Binder design against a Pseudomonas DUF416 domain-containing protein

Target: MTFPSEGKQILLGALRVLTPTERAKFSAWCLYYFETDPGIIVFFEKVLGGQAKNWVASLARRLWSYDGSADISQSDLSFLEVLDWDVDAVSESDIDVSQGLTDYLAAAAFAVKGVLTGREEDIYACSENVINRLDYLMSFNEYETNEDLVEAEFESQVDFLRSVSSGQLKIDWSR

Starting binder: MEEDNGFAIAFVRKASRKISKLFSKLAEVKERKSDGDDDEEEAEAEERKIRALIAPFAYQVSRLLKRL

This is the structural model for those sequences.
């Protein structure tokens, strides 16, 4: 990642002043990035099944609506830990989205971890997976754009955190 | 307080098993002879595909290990 330590400190600072509910909403918003990538979602269903895909989508909604209850627990981490697939299921055309799925599941695990621990570093680790996915896509050279995707995502994350802390958060969580 | 890194270790193990299997496939391709089999161009293409599959898992392992 080429958008390194000063961006990290800005995000950590913004996270530090949020409530646990607000941090969970940010995590859910980060997970929505992956959920809206149809290639990743098709591959997810192919290698792990529709039930697992729907479970992760449901987790994101539980994070969005998180109110401090015991709804998020260690069992959610345990579920994510057992999700695995055989590399023989990965075709050449699946290489890109296979990377995307690994970031998606890691992001989900860090989101759960961050709720359980209350540490902003774990929520940052969740959001970092979106940055890592975009950095991967730029390095893969399939994107011809004048826009730095990593910088644009960083700005979106900062804007989201500012919206949440100011009470001006959108009603829906769409990006 | 003690750090709970159990899920990160589990993710590293999953990625490492995939890397290990892919390295085994790569070794097989490199040793495969073309007598009655694929030509060398097909073998080289398969090697590139396998290496492309390894890279994302290796990257994830590296990132997760830095957080342990």
């Amino acid at each position: 990642m080429t958008f390194p330590s000063e961006g990290k400190q800005i995000l950590l600072g913004a996270l530090r002043v949020l409530t646990p509910t607000e941090r969970a909403k940010f995590s859910a918003w980060c997970l929505y990035y992956f959920e809206t990538d149809p290639g990743i979602i098709v591959f997810f269903e192919k290698v792990l099944g529709g039930q697992a895909k729907n479970w992760v989508a449901s987790l994101a909604r539980r994070l969005w609506s998180y109110d401090g209850s015991a709804d998020i627990s260690q069992s959610d981490l345990s579920f994510l830990e057992v999700l695995d697939w055989d590399v023989d299921a990965v075709s050449e055309s699946d290489i890109d989205v296979s990377q995307g799925l690994t970031d998606y599941l890691a992001a989900a695990a860090f989101a759960v971890k961050g709720v359980l621990t209350g540490r902003e570093e774990d929520i940052y680790a969740c959001s970092e997976n979106v940055i890592n996915r975009l950095d991967y896509l730029m390095s893969f050279n399939e994107y011809e754009t004048n826009e730095d995707l990593v910088e644009a995502e960083f700005e979106s994350q900062v804007d989201f955190l500012r919206s949440v802390s100011s009470g001006q958060l959108k009603i829906d969580w769409s990006r | 307080m003690e750090e709970d890194n159990g899920f990160a270790i589990a993710f590293v193990r999953k990625a490492s098993r995939k890397i290990s299997k892919l390295f085994s496939k790569l070794a097989e391709v490199k040793e495969r002879k073309s007598d009655g089999d694929d030509d060398e161009e097909e073998a080289e293409a398969e090697e590139r595909k396998i290496r492309a599959l390894i890279a994302p898992f290796a990257y994830q392992v590296s990132r997760l290990l830095k957080r342990l």

All structures and binding outcomes here were computed, and none was measured.

1. The variant with arginine in place of Lys18 in helix 1, and glutamines in place of Phe57 and Arg63 in helix 2, behaved as a weaker binder than the starting design in the predictions. Arg18 kept the salt bridge to target Asp84. However, Gln57 only grazed target Thr102, where phenylalanine had packed, and Gln63 lost the salt bridge to target Glu128.

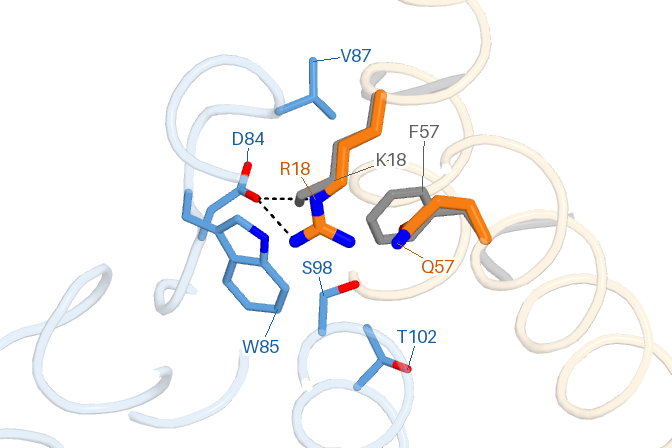
Arginine in place of Lys18 and glutamine in place of Phe57 near target Asp84, Trp85, Val87 and Thr102, with old side chains gray, new ones orange and target residues blue. The close-ups each come from a single predicted structure, whose polar contacts are dashed; some don't hold up in repeat predictions, and the text doesn't count them.

2. For glutamate in place of Asp4 and glutamine in place of Arg67, near the binder's opposite ends, the takeaway was much poorer predicted binding. Glu4 reached target Arg119 but stopped packing against target Lys113. Gln67 reduced a salt bridge with target Glu128 to a hydrogen bond, possibly weakening attraction to this acidic surface.

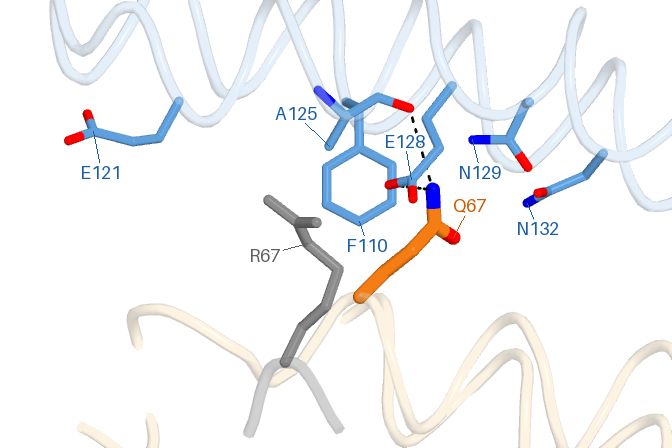
Glutamine in place of Arg67, with target Phe110, Ala125 and Glu128.

3. The binder bearing valine in place of Phe7 and glutamine in place of Arg63 was predicted to stick better than the starting design. Val7, in helix 1, gave up target Glu81 but still nestled against target Leu77, Ala109, Phe110 and Lys113. Gln63 kept only its packing against target Asn132. A compact hydrophobe may have seated the helix better, though neither swap was tested alone. This became the working design.

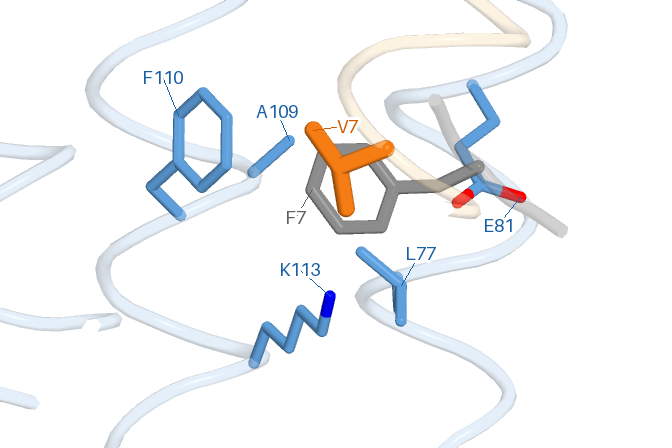
Valine in place of Phe7, with target Leu77, Glu81, Ala109, Phe110 and Lys113.

4. With glutamate in place of Asp4, phenylalanine in place of Leu22 and leucine in place of Ile50, the variant behaved as a compromised binder in the model. Glu4 lacked aspartate's salt bridge to target Lys113, a plausible cost. Phe22 met target Val87 as leucine had, and position 50 made no lasting target contact.

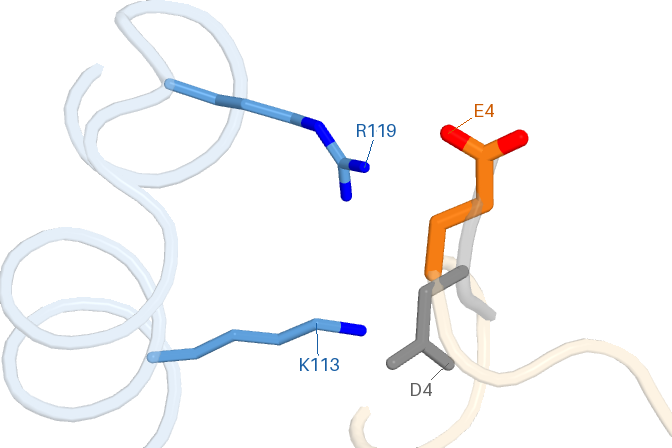
Glutamate in place of Asp4, with target Lys113 and Arg119.

5. Lysine in place of Ala45 and phenylalanine in place of Tyr59, both in helix 2, left predicted binding steady. Lacking the hydroxyl, Phe59 lost hydrogen bonds to target Asn132 and Asp135, but its packing extended to target Asp135 and Phe140, perhaps compensating. Lys45 stayed off the interface.

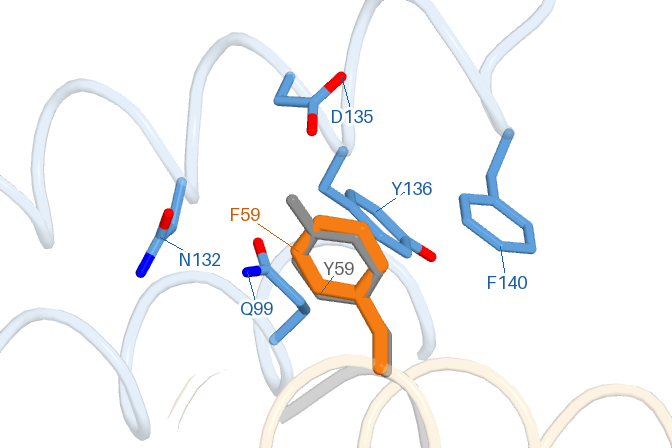
Phenylalanine in place of Tyr59, with target Asn132, Asp135, Tyr136 and Phe140.

6. The binder bearing arginine in place of Gly6, lysine in place of Ala45 and phenylalanine in place of Tyr59 was expected to stick about as well as the working design. Where glycine had offered little, Arg6 formed a salt bridge with target Glu81 and a hydrogen bond with target Ser78, without evident benefit. Phe59 again packed without hydrogen bonding.

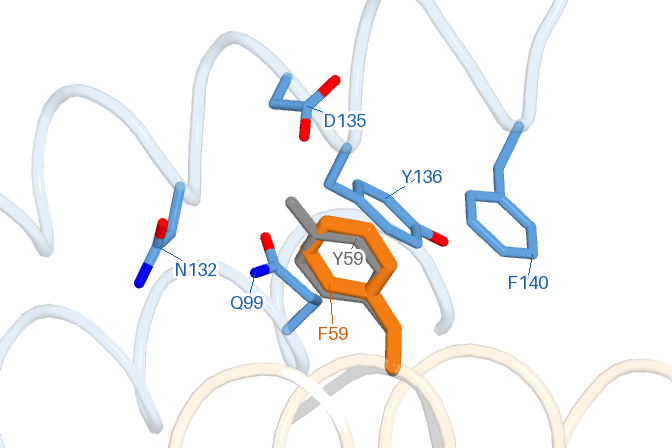
Phenylalanine in place of Tyr59, beside target Asn132, Asp135 and Tyr136.

7. The variant with arginine in place of Lys25 and phenylalanine in place of Tyr59 behaved, by prediction, much like the working design. Arg25 preserved helix 1's salt bridge to target Asp88, suggesting that either positive side chain served. Tyrosine's hydrogen bonds again appeared dispensable.

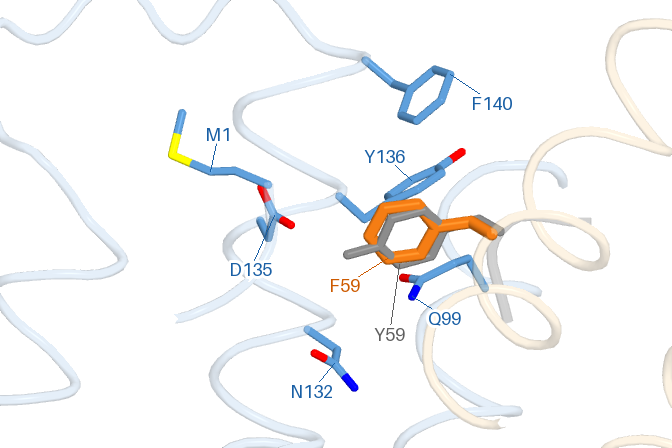
Phenylalanine in place of Tyr59, near target Gln99, Asn132 and Tyr136.

8. With aspartate in place of Ala8 and glycine in place of Ala10, predicted binding deteriorated. Asp8 put a charge against the nonpolar ring of target Phe110. Gly10 lost alanine's packing on target Glu81 and may have loosened helix 1, while binder Lys14 lost its hydrogen bond to the backbone of target Leu80.

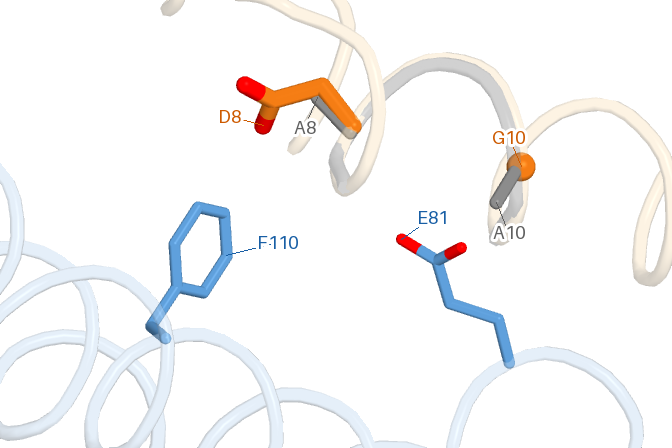
Aspartate in place of Ala8 and glycine in place of Ala10, with target Glu81 and Phe110.

9. The binder bearing leucine in place of Lys18 and alanine in place of Leu53 was predicted to stick far worse than the working design. No reliable binding arrangement emerged, so the new contacts were unknown. Leucine could not replace lysine's salt bridge to target Asp84, and alanine offered less bulk to target Val90 and Ile95.

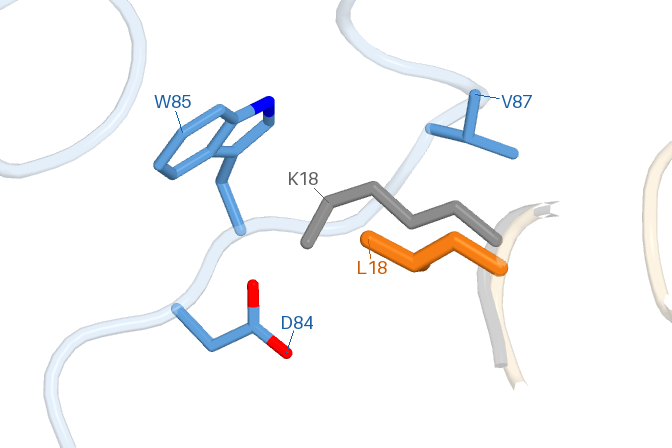
Leucine in place of Lys18, overlaid on the working design's pose, with target Asp84, Trp85 and Val87.

10. With asparagine in place of Ala8, arginine in place of Ala52 and tyrosine in place of Arg67, the variant behaved as a roughly equivalent binder in the model. Asn8 rested on target Phe110. Tyr67 forfeited the salt bridge to target Glu128, while Arg52, in helix 2, gained one to target Glu92, so the changes may have cancelled.

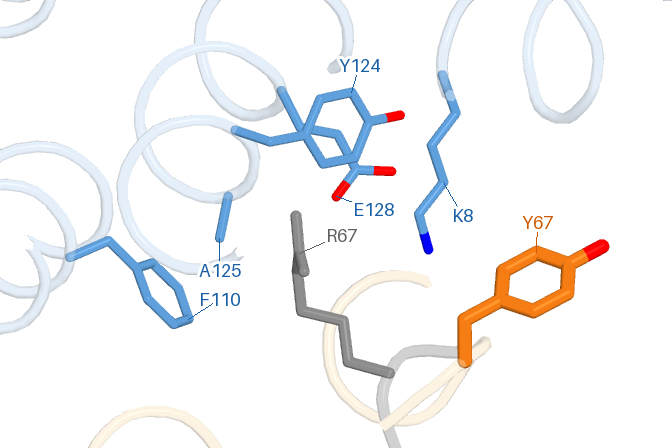
Tyrosine in place of Arg67, with target Lys8, Ala125 and Glu128.

11. For glutamine in place of Val7 and threonine in place of Gln60, the takeaway was a steep fall in predicted binding. Gln7 hydrogen-bonded to target Glu81 and Lys113 but lost target Ala109, and its amide probably suited this largely nonpolar patch poorly. The shorter Thr60, in helix 2, lost the hydrogen bond to the backbone of target Thr102.

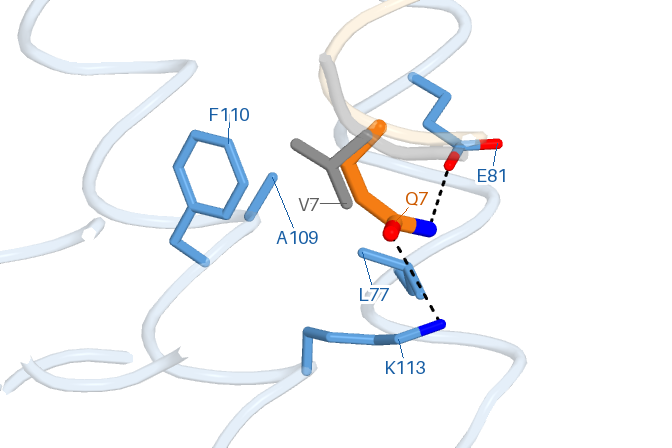
Glutamine in place of Val7, with target Glu81, Ala109, Phe110 and Lys113.

12. The binder bearing valines in place of Lys14 and Ala52 was expected to stick worse than the working design. Lysine had reached from helix 1 to hydrogen-bond with the backbone of target Leu80, Glu81 and Leu83, where a helix ended. Valine had no side-chain donor to do this, and Val52's added packing on target Ile95 apparently did not compensate.

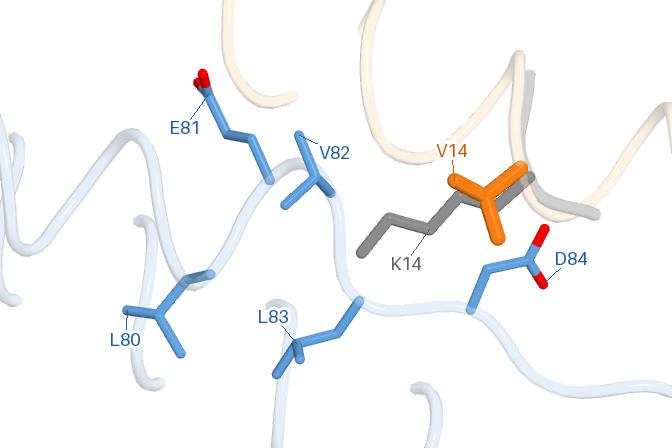
Valine in place of Lys14, with target Leu80, Glu81, Leu83 and Asp84.

13. With proline in place of Ala10, arginine in place of Lys14 and phenylalanine in place of Lys18, the variant behaved as a severely compromised binder in the predictions. The binder shifted on the target, and proline may have distorted helix 1. Arg14 lost the backbone hydrogen bond to target Glu81, and Phe18 lost the salt bridge to target Asp84.

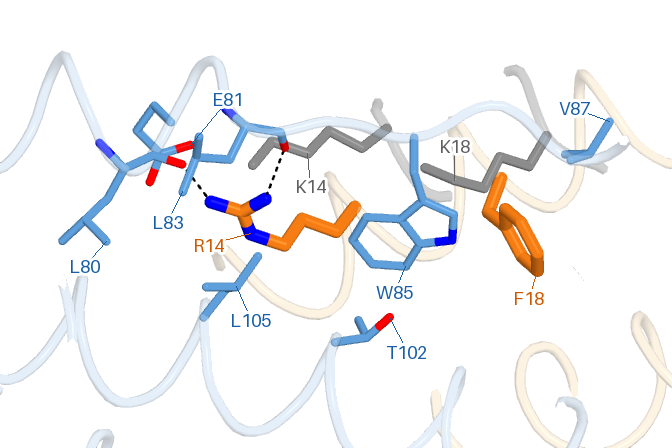
Arginine in place of Lys14 and phenylalanine in place of Lys18, with target Leu80, Leu83 and Val87.

14. With alanine in place of Pro56, glutamine in place of Phe57 and phenylalanine in place of Tyr59, predicted binding improved. Ala56 and Gln57 largely withdrew from the target, while Phe59 lay against target Asp135, Tyr136, Ser139 and Phe140. Binder Gln60 exchanged its backbone hydrogen bond to target Thr102 for a bond to target Gln99. Removing proline may have let helix 2 settle better, though no swap could be credited alone. This became the working design.

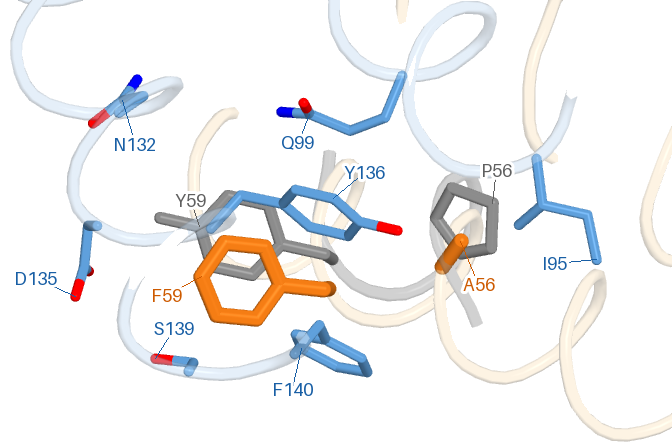
Phenylalanine in place of Tyr59 and alanine in place of Pro56, with target Ile95, Tyr136, Ser139 and Phe140.

15. The binder bearing arginine in place of Lys18 and phenylalanine in place of Leu22 was predicted to stick less well than the working design. Both positions kept their partners, including target Asp84 and Val87, but binder Lys21 lost its salt bridges to target Asp86 and Asp88. The bulkier neighbours may have displaced it from this acidic loop.

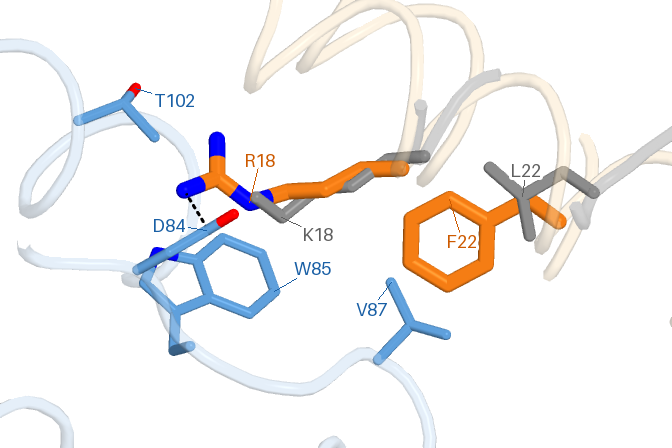
Arginine in place of Lys18 and phenylalanine in place of Leu22, with target Asp84, Trp85 and Val87.

16. The variant with glutamates in place of Ala56 and Gln60 behaved as a much poorer binder in the model, which could not place it reliably. Gln60 had hydrogen-bonded to target Gln99 and Asp103, so a negative charge there probably repelled the aspartate. Glu56 may also have been unwelcome near target Ile95 and Phe140.

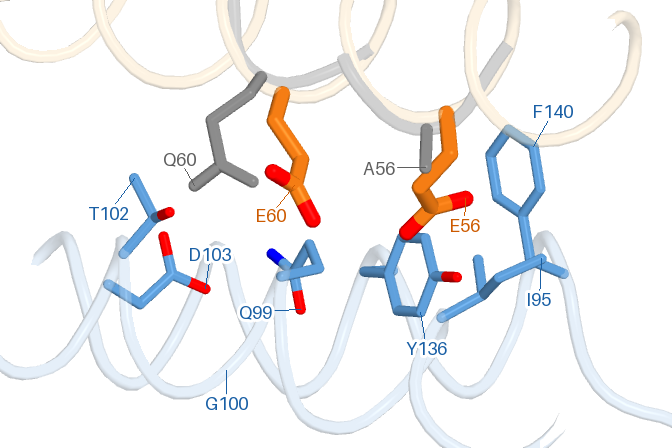
Glutamates in place of Ala56 and Gln60, overlaid on the working design's pose, with target Ile95, Gln99, Asp103 and Phe140.

17. With arginine in place of Gly6, glutamate in place of Asp37 and alanine in place of Leu53, predicted binding held steady. Arg6 again paired with target Glu81, and Glu37 stayed away from the target. Ala53 lost target Val90 but kept Ile95. This tolerance pointed toward Leu18 as variant 9's main problem, although the accompanying residues differed.

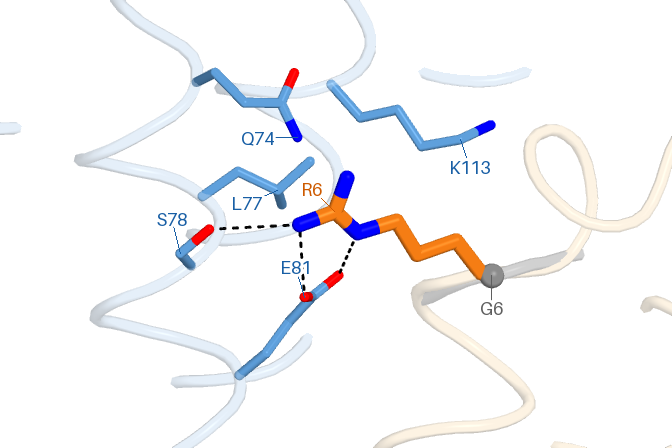
Arginine in place of Gly6, with target Leu77, Ser78 and Glu81.

The best design overall was variant 14, which carried Val7, Ala56, Gln57, Phe59 and Gln63 and was predicted to bind better than the start.

Final binder: MEEDNGVAIAFVRKASRKISKLFSKLAEVKERKSDGDDDEEEAEAEERKIRALIAAQAFQVSQLLKRL

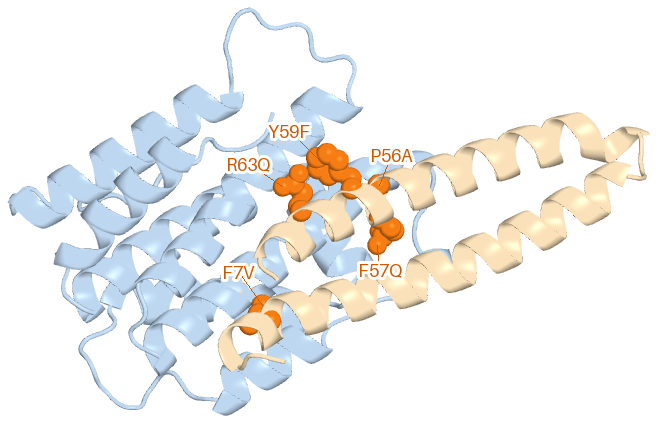
The final complex, with the target pale blue, the binder pale orange and side chains that differ from the start as orange spheres.

The predictions favored a binder whose first helix offered positive side chains to the target's acidic loop: Lys14 to the backbone leading into it, Arg17 and Lys18 to Asp84, and Lys21 and Lys25 to Asp86 and Asp88. Binder Val7 and Phe11 supplied nonpolar packing around target Leu105, Ala109 and Phe110. In helix 2, the favored combination was alanine at 56, an aromatic ring at 59 against target Tyr136 and Phe140, and a neutral hydrogen-bonding glutamine at 60. Binder Arg67 paired with target Glu128, though one variant did without it.

Since swaps always came in groups, the cautions remained inferences. The predictions disfavored hydrophobes at binder positions 14 and 18, extra bulk at 18 and 22, a polar residue at 7, glycine or proline at 10, and glutamate at 4, 56 or 60.